Designing a nanobody against a DUF4325 protein

How can one binder suit a surface that mixes polar, charged and greasy side chains? This mostly helical site on a DUF4325 domain-containing protein from Flavobacteriaceae has all three, and burying polar groups is costly unless new partners replace water. All structures and outcomes here are computed, and none is measured.

Target sequence: MTRKTNILSITSNTSTNLDGDLFFDFLKDNAVNDTVIVSIPGHVNLSSSFLNSSFGKYIDVFGMSKFKQNIKVSCNQSIFKQIKKYVDFYSDLVS

Starting nanobody: EVQLVESGGGLVQAGGSLRLSCAASGRTISNFLMGWFRQAPGKERTFVARIGPSGRRLYYADSVKGRFTISRDNAKNTVYLQMNSLKPEDTAIYYCAAMDLTLMPKEYQYWGQGTQVTVSS

Modelled complex:
């Protein structure tokens, strides 16, 4: 079952590693055995700390393949590019 | 700023074991990618092992796979390298290295001064 969820319903802010930890807990509970669509409003700023402790931690724990399979984002192009830049960086860490 | 200090090196007979520690200070390393490297006399520094921030994703050089285990204790701000079944070719200075993933760096940013491991036959 695929669920669409607004990121701000999961965490009130997206600026700290603690905010990212809250989002990671949601992903761990909902996006390992199922697909989740995360809606990110255009006014939201995603900090590097947030991305690291959320999407980065997810990839660290479950792997890139699981991330690509189960986590989809609904957002504007600017936010999508930001997320893609971070995810591509993480992919390149495999030495 | 992060400082890394390795310890636990020494002289050991082939087949023996050592446990290296890397104590970090200055900043918590719970969100860092951590690694171990080694440098034998007259040779370039080479990769040994790395561990992701959660401690769940581990990667080893082929030459040490099955014999070495990397681990971390984020509460103690410390990374470990358990080295078993040691061979003379494991003789080197072992370096701890750290990468702050929030900066999206292309290489390890912080390095310790190293600890000597000598394996005699």
């Amino acid at each position: 079952m695929t669920r669409k969820t607004n990121i701000l319903s999961i965490t009130s802010n997206t600026s700290t590693n603690l905010d990212g930890d809250l989002f990671f807990d949601f992903l761990k509970d909902n996006a390992v055995n199922d697909t989740v669509i995360v809606s990110i409003p255009g006014h939201v700023n995603l900090s590097s700390s947030f991305l690291n402790s959320s999407f980065g931690k997810y990839i660290d724990v479950f792997g890139m393949s699981k991330f690509k399979q189960n986590i989809k984002v609904s957002c504007n192009q600017s936010i999508f590019k930001q997320i893609k830049k971070y995810v591509d960086f993480y992919s390149d860490l495999v030495s | 700023e992060v400082q890394l200090v390795e310890s636990g090196g020494g002289l050991v007979q082939a087949g023996g074991s050592l446990r290296l520690s890397c104590a970090a200070s200055g900043r918590t390393i719970s969100n860092f990618l951590m690694g171990w490297f080694r440098q034998a006399p007259g040779k370039e520094r080479t990769f040994v092992a790395r561990i992701g921030p959660s401690g769940r994703r581990l990667y080893y050089a082929d030459s040490v796979k099955g014999r070495f285990t990397i681990s971390r204790d984020n509460a103690k701000n410390t990374v470990y390298l358990q080295m078993n079944s040691l061979k003379p070719e494991d003789t080197a200075i072992y370096y701890c290295a750290a990468m702050d993933l929030t900066l999206m760096p292309k290489e390890y940013q912080y390095w310790g001064q190293g600890t000597q491991v000598t394996v005699s036959s």

Numbering is sequential along each chain rather than by an antibody scheme. Every swap is in the binder, and each mutant is made from and compared with the reference, the best design so far.

Problem: What does G52A in CDR2 do?

Solution: The mutant is expected to be a stronger binder and becomes the reference. The starting design has no reliable placement, whereas A52 now rests against target V94. Its methyl group may add contact or restrain the loop.

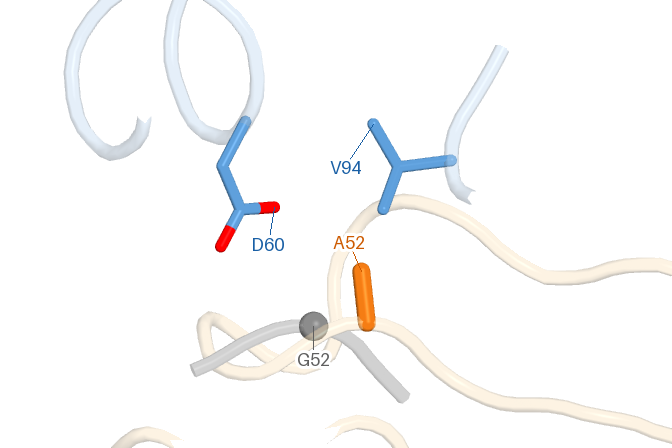
G52A beside target D60 and V94, with the old side chain gray, the new one orange and target residues blue. Each close-up shows one of several predicted models, with close polar atoms joined by dashes; the description keeps to bonds found in a majority of the models.

Problem: How does P53K/R57H in CDR2 fare?

Solution: A much weaker binder is expected, with no dependable pose. In the reference, P53 grazes target D60 and Y90, while R57 hydrogen-bonds to the backbone of target I59 and D60. Histidine may be too short to do likewise, but either swap could be responsible.

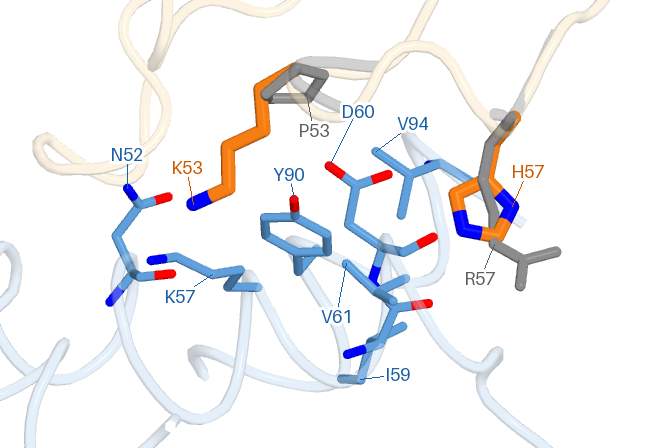
P53K/R57H overlaid on the reference pose, near target I59, D60, Y90 and V94.

Problem: What follows from N31Q in CDR1?

Solution: Binding is expected to stay about the same, so N31 remains. Asparagine only brushes target N52, while the longer glutamine packs against it and forms a hydrogen bond. That bond may merely repay the cost of displacing water.

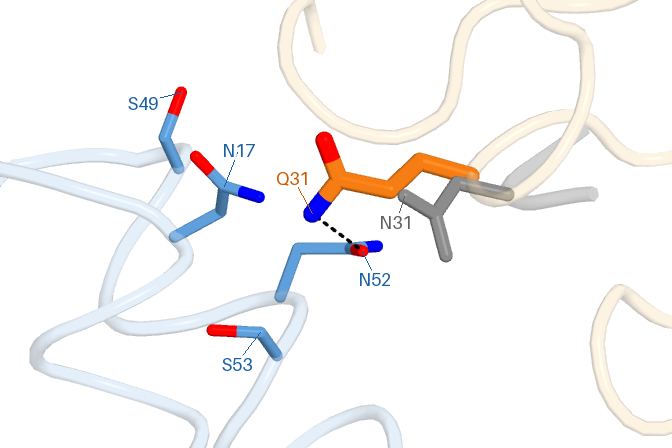
N31Q beside target N17, S49, N52 and S53.

Problem: What about N31D?

Solution: This mutant is expected to be a much stronger binder, and D31 is kept. It hydrogen-bonds to target N17, S49 and N52, whose amide and hydroxyl donors plausibly suit a carboxylate. Other contacts shift too: binder L101 gains target L93, while binder A52 leaves target V94.

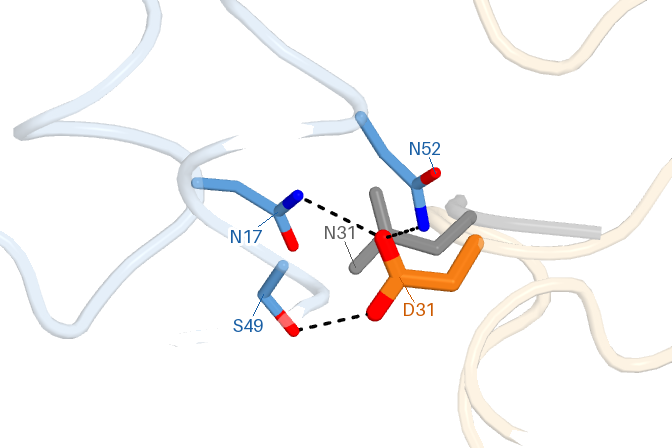
N31D near target N17, S49 and N52, with the old binder overlaid on the new pose.

Problem: How does D31F compare?

Solution: It is expected to be a much weaker binder. Phenylalanine lies against target N17, but its ring cannot replace the hydrogen bonds to that polar cluster, which probably explains the loss.

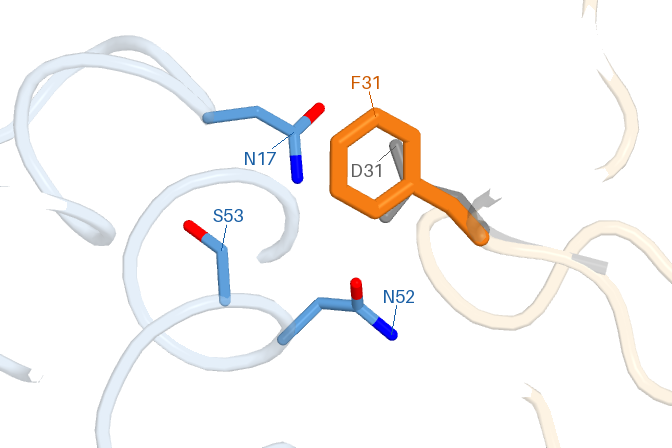
D31F near target N17, N52 and S53, with the old binder overlaid on the new pose.

Problem: What does D31N/M99R, spanning CDR1 and CDR3, do?

Solution: The pair is expected to give a much weaker binder, and no reliable pose emerges. One swap removes the charge facing the polar cluster, while the other puts charge where methionine meets the greasy target L93. Either could hurt.

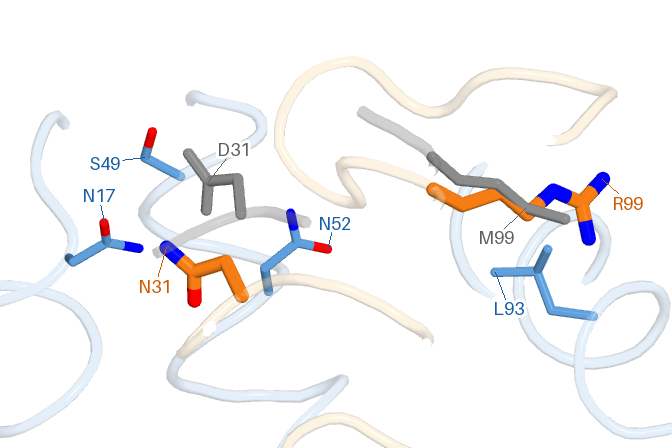
D31N/M99R beside target N17, S49, N52 and L93.

Problem: What happens with R50L in CDR2?

Solution: The expected result is a much weaker binder, with uncertain placement. R50 donates a hydrogen bond to the backbone of target L93. Leucine cannot, and its shorter, branched shape may also fit poorly.

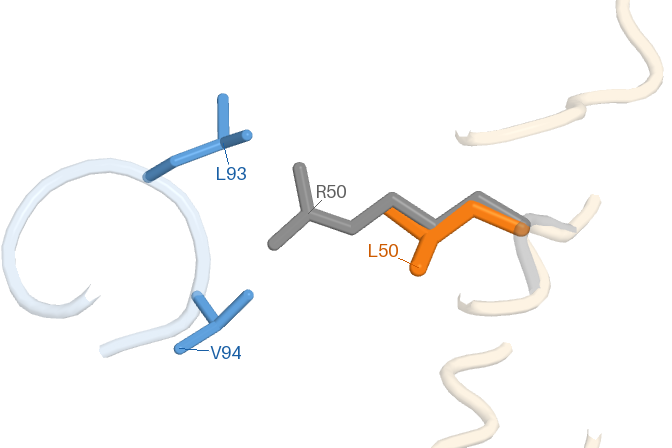
R50L overlaid on the reference pose, near target L93 and V94.

Problem: What does restoring glycine with A52G do?

Solution: A much weaker binder is expected, lacking a settled pose. A52 now only skims target D60 and Y90, so direct contact explains little. Glycine may instead leave CDR2 too flexible.

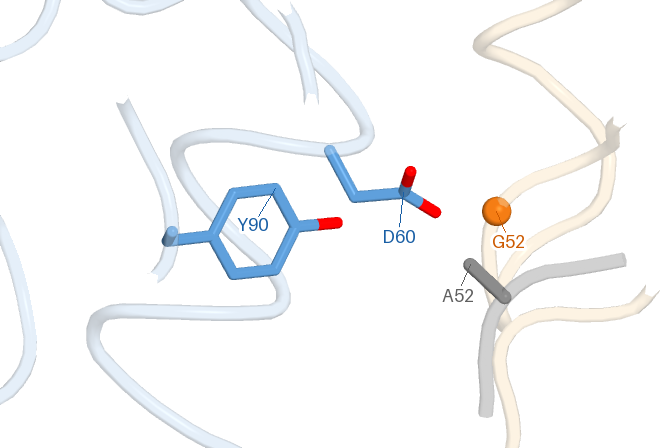
A52G beside target D60 and Y90.

Problem: How does M99I in CDR3 fare?

Solution: This mutant is expected to be a much weaker binder and cannot be placed with confidence. Isoleucine is also hydrophobic, so reaching target L93 may require methionine's slender, flexible chain.

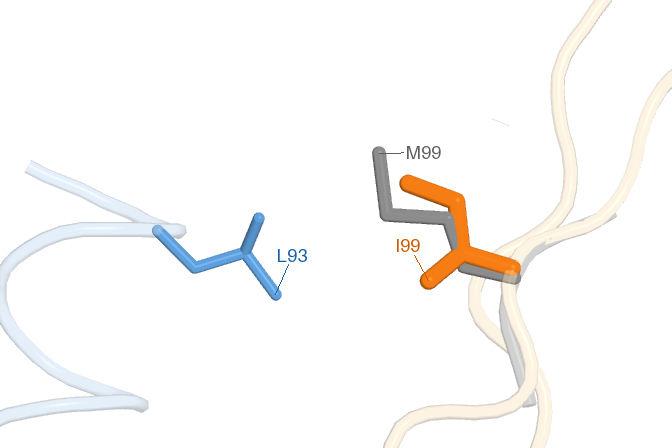
M99I overlaid on the reference pose, near target L93.

Problem: What comes of R50M/R56Y in CDR2?

Solution: Similar binding is expected, and the reference stands. M50 gives up the hydrogen bond to target L93 and just grazes target V94, while Y56 retains target V61 and adds K57. Either unbranched methionine substitutes tolerably for arginine, or tyrosine offsets a loss; the pair leaves this open.

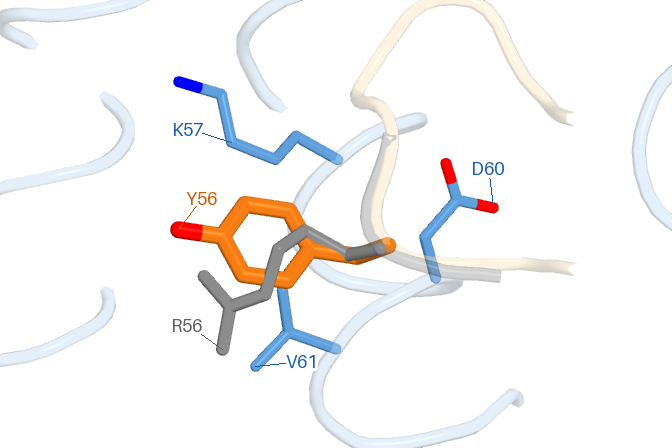
R56Y beside target K57, D60 and V61.

Problem: What does P53L in CDR2 do?

Solution: The mutant is expected to bind about equally well and is not kept. Proline scarcely reaches target Y90, whereas leucine packs against target N52 and Y90, and its backbone hydrogen-bonds to target D60 and Y90. The richer contacts do not explain the unchanged outcome.

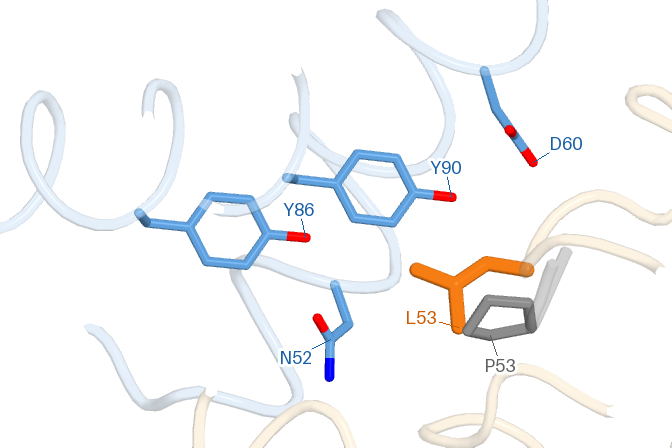
P53L beside target N52, D60, Y86 and Y90.

Problem: How does R50V compare?

Solution: Valine is expected to make a much weaker binder, with no trustworthy pose. Like leucine, it cannot supply arginine's hydrogen bond to target L93. Neither can methionine, however, so length and branching may matter more.

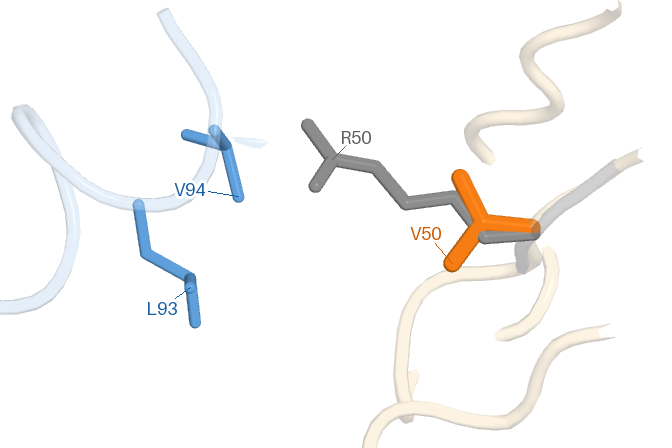
R50V overlaid on the reference pose, near target L93 and V94.

Problem: What follows from P53L/P105S, spanning CDR2 and CDR3?

Solution: A much stronger binder is expected, and both swaps enter the reference. L53 again engages target N52, D60 and Y90. S105 largely releases proline's contact with target F89, which binder K106 now meets, while binder R50 loses its bond to target L93. Since P53L alone changes little, P105S appears necessary for the gain, perhaps by letting CDR3 resettle. Whether it helps alone is untested.

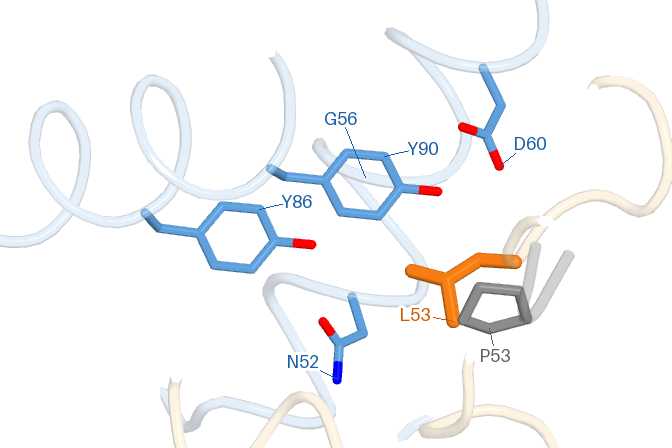
P53L beside target N52, G56, D60, Y86 and Y90.

Problem: What happens with S54K/M99Y, in the same two loops?

Solution: It is expected to be a much weaker binder, without a convincing pose. In the reference, S54 hydrogen-bonds to target D60 through both side chain and backbone, and M99 lies against target L93. Lysine could in principle pair with aspartate, but either larger residue may crowd the interface.

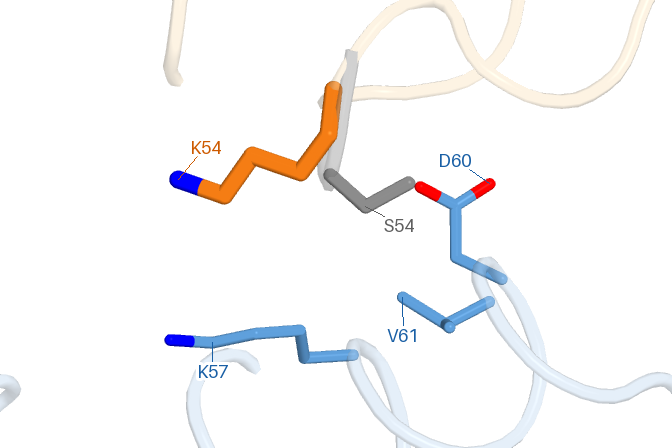
S54K beside target K57, D60 and V61.

Problem: How does S30T/S54Y, in CDR1 and CDR2, fare?

Solution: Together these swaps are expected to yield a much weaker binder. T30 preserves serine's contact with target N17. Y54 reaches target S53 and K57 and keeps its backbone bond to target D60, but the side-chain bond disappears. That loss is a plausible cause, although neither swap is tested alone.

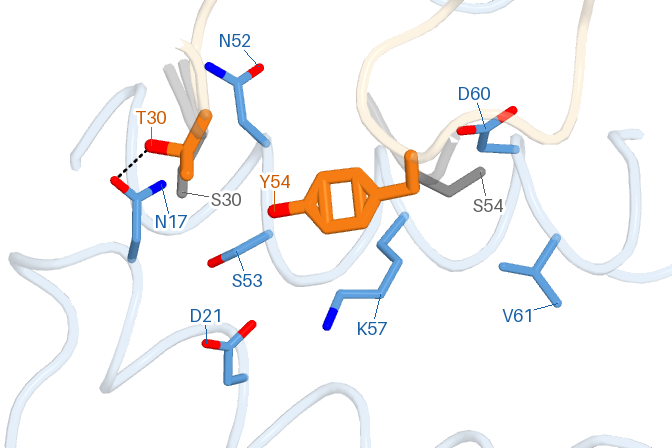
S30T/S54Y beside target N17, S53, K57 and D60.

Problem: What does Y59L in CDR2 do?

Solution: Little change in binding is expected, so Y59 stays. Tyrosine rests on target V94 and hydrogen-bonds to its backbone, while leucine makes no lasting target contact. These interactions near the target's chain end seem dispensable.

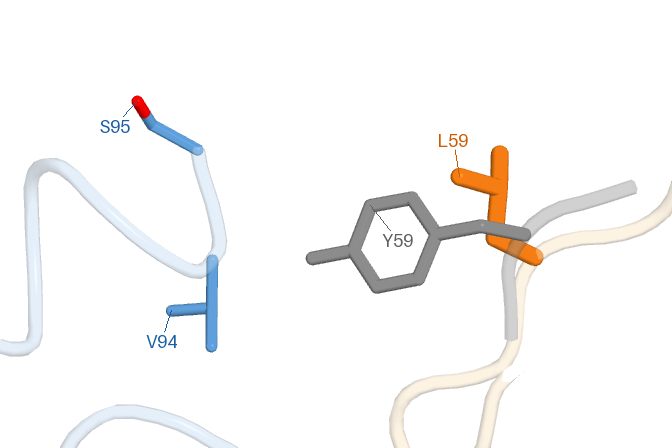
Y59L beside target V94 and S95.

Problem: What comes of the isomer swap L53I?

Solution: The mutant is expected to be a weaker binder. Isoleucine still meets target N52 and Y90 and adds G56, but its backbone no longer bonds to Y90. Binder L101 and K106 also lose target L93 and F89, respectively. Branching nearer the backbone may shift how the nanobody sits.

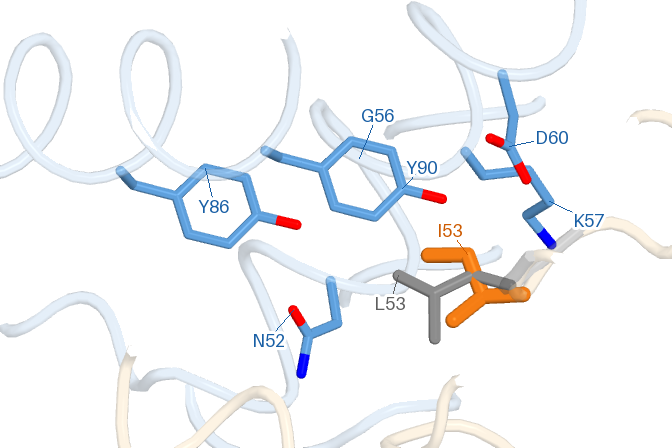
L53I beside target N52, G56, D60 and Y90.

Problem: How does D31N fare by itself?

Solution: A much weaker binder is expected, so D31 stays. Asparagine keeps hydrogen bonds to target N17, S49 and N52, although binder S30 loses touch with N17. The contacts hardly explain so large a drop; a charged carboxylate may accept stronger hydrogen bonds than a neutral amide.

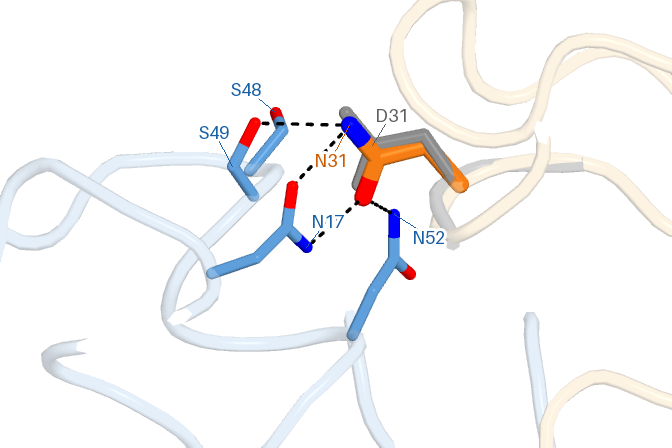
D31N beside target N17, S48, S49 and N52.

The best design overall carries N31D/G52A/P53L/P105S. It has a confidently modelled interface and is expected to be a much stronger binder than the start.

Final nanobody: EVQLVESGGGLVQAGGSLRLSCAASGRTISDFLMGWFRQAPGKERTFVARIALSGRRLYYADSVKGRFTISRDNAKNTVYLQMNSLKPEDTAIYYCAAMDLTLMSKEYQYWGQGTQVTVSS

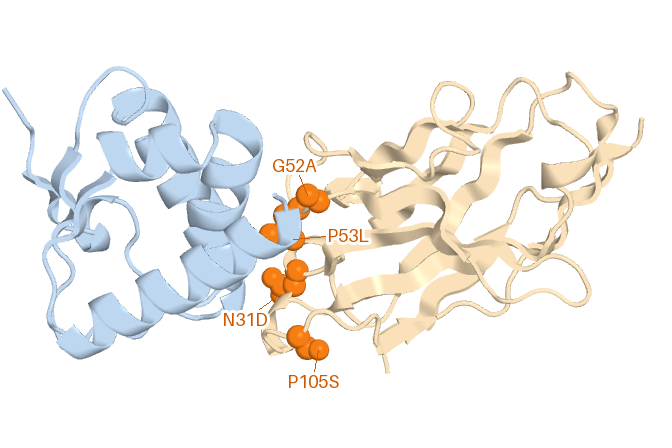
The final complex, with the target pale blue, the binder pale orange and side chains that differ from the start as orange spheres.

Against this target, the predictions favor aspartate at binder position 31, facing target N17, S49 and N52, over an amide or a phenyl ring. In CDR2 they favor alanine over glycine at 52, and leucine over isoleucine at 53, accompanied by serine at 105 in CDR3. Small, polar S54 and long R57 hydrogen-bond to target D60 and look worth preserving, though the evidence comes from paired swaps.

On the hydrophobic side, binder M99, L101, M104 and K106 together cover target F89, Y90 and L93, and K106 forms a salt bridge with target D92. Of these binder positions only 99 is varied, and flexible methionine fares best there. The predictions favor avoiding shorter, branched side chains at 50 and 99, and they tolerate leucine at 59. Throughout, suitable charge and shape appear to matter more than simply adding contacts.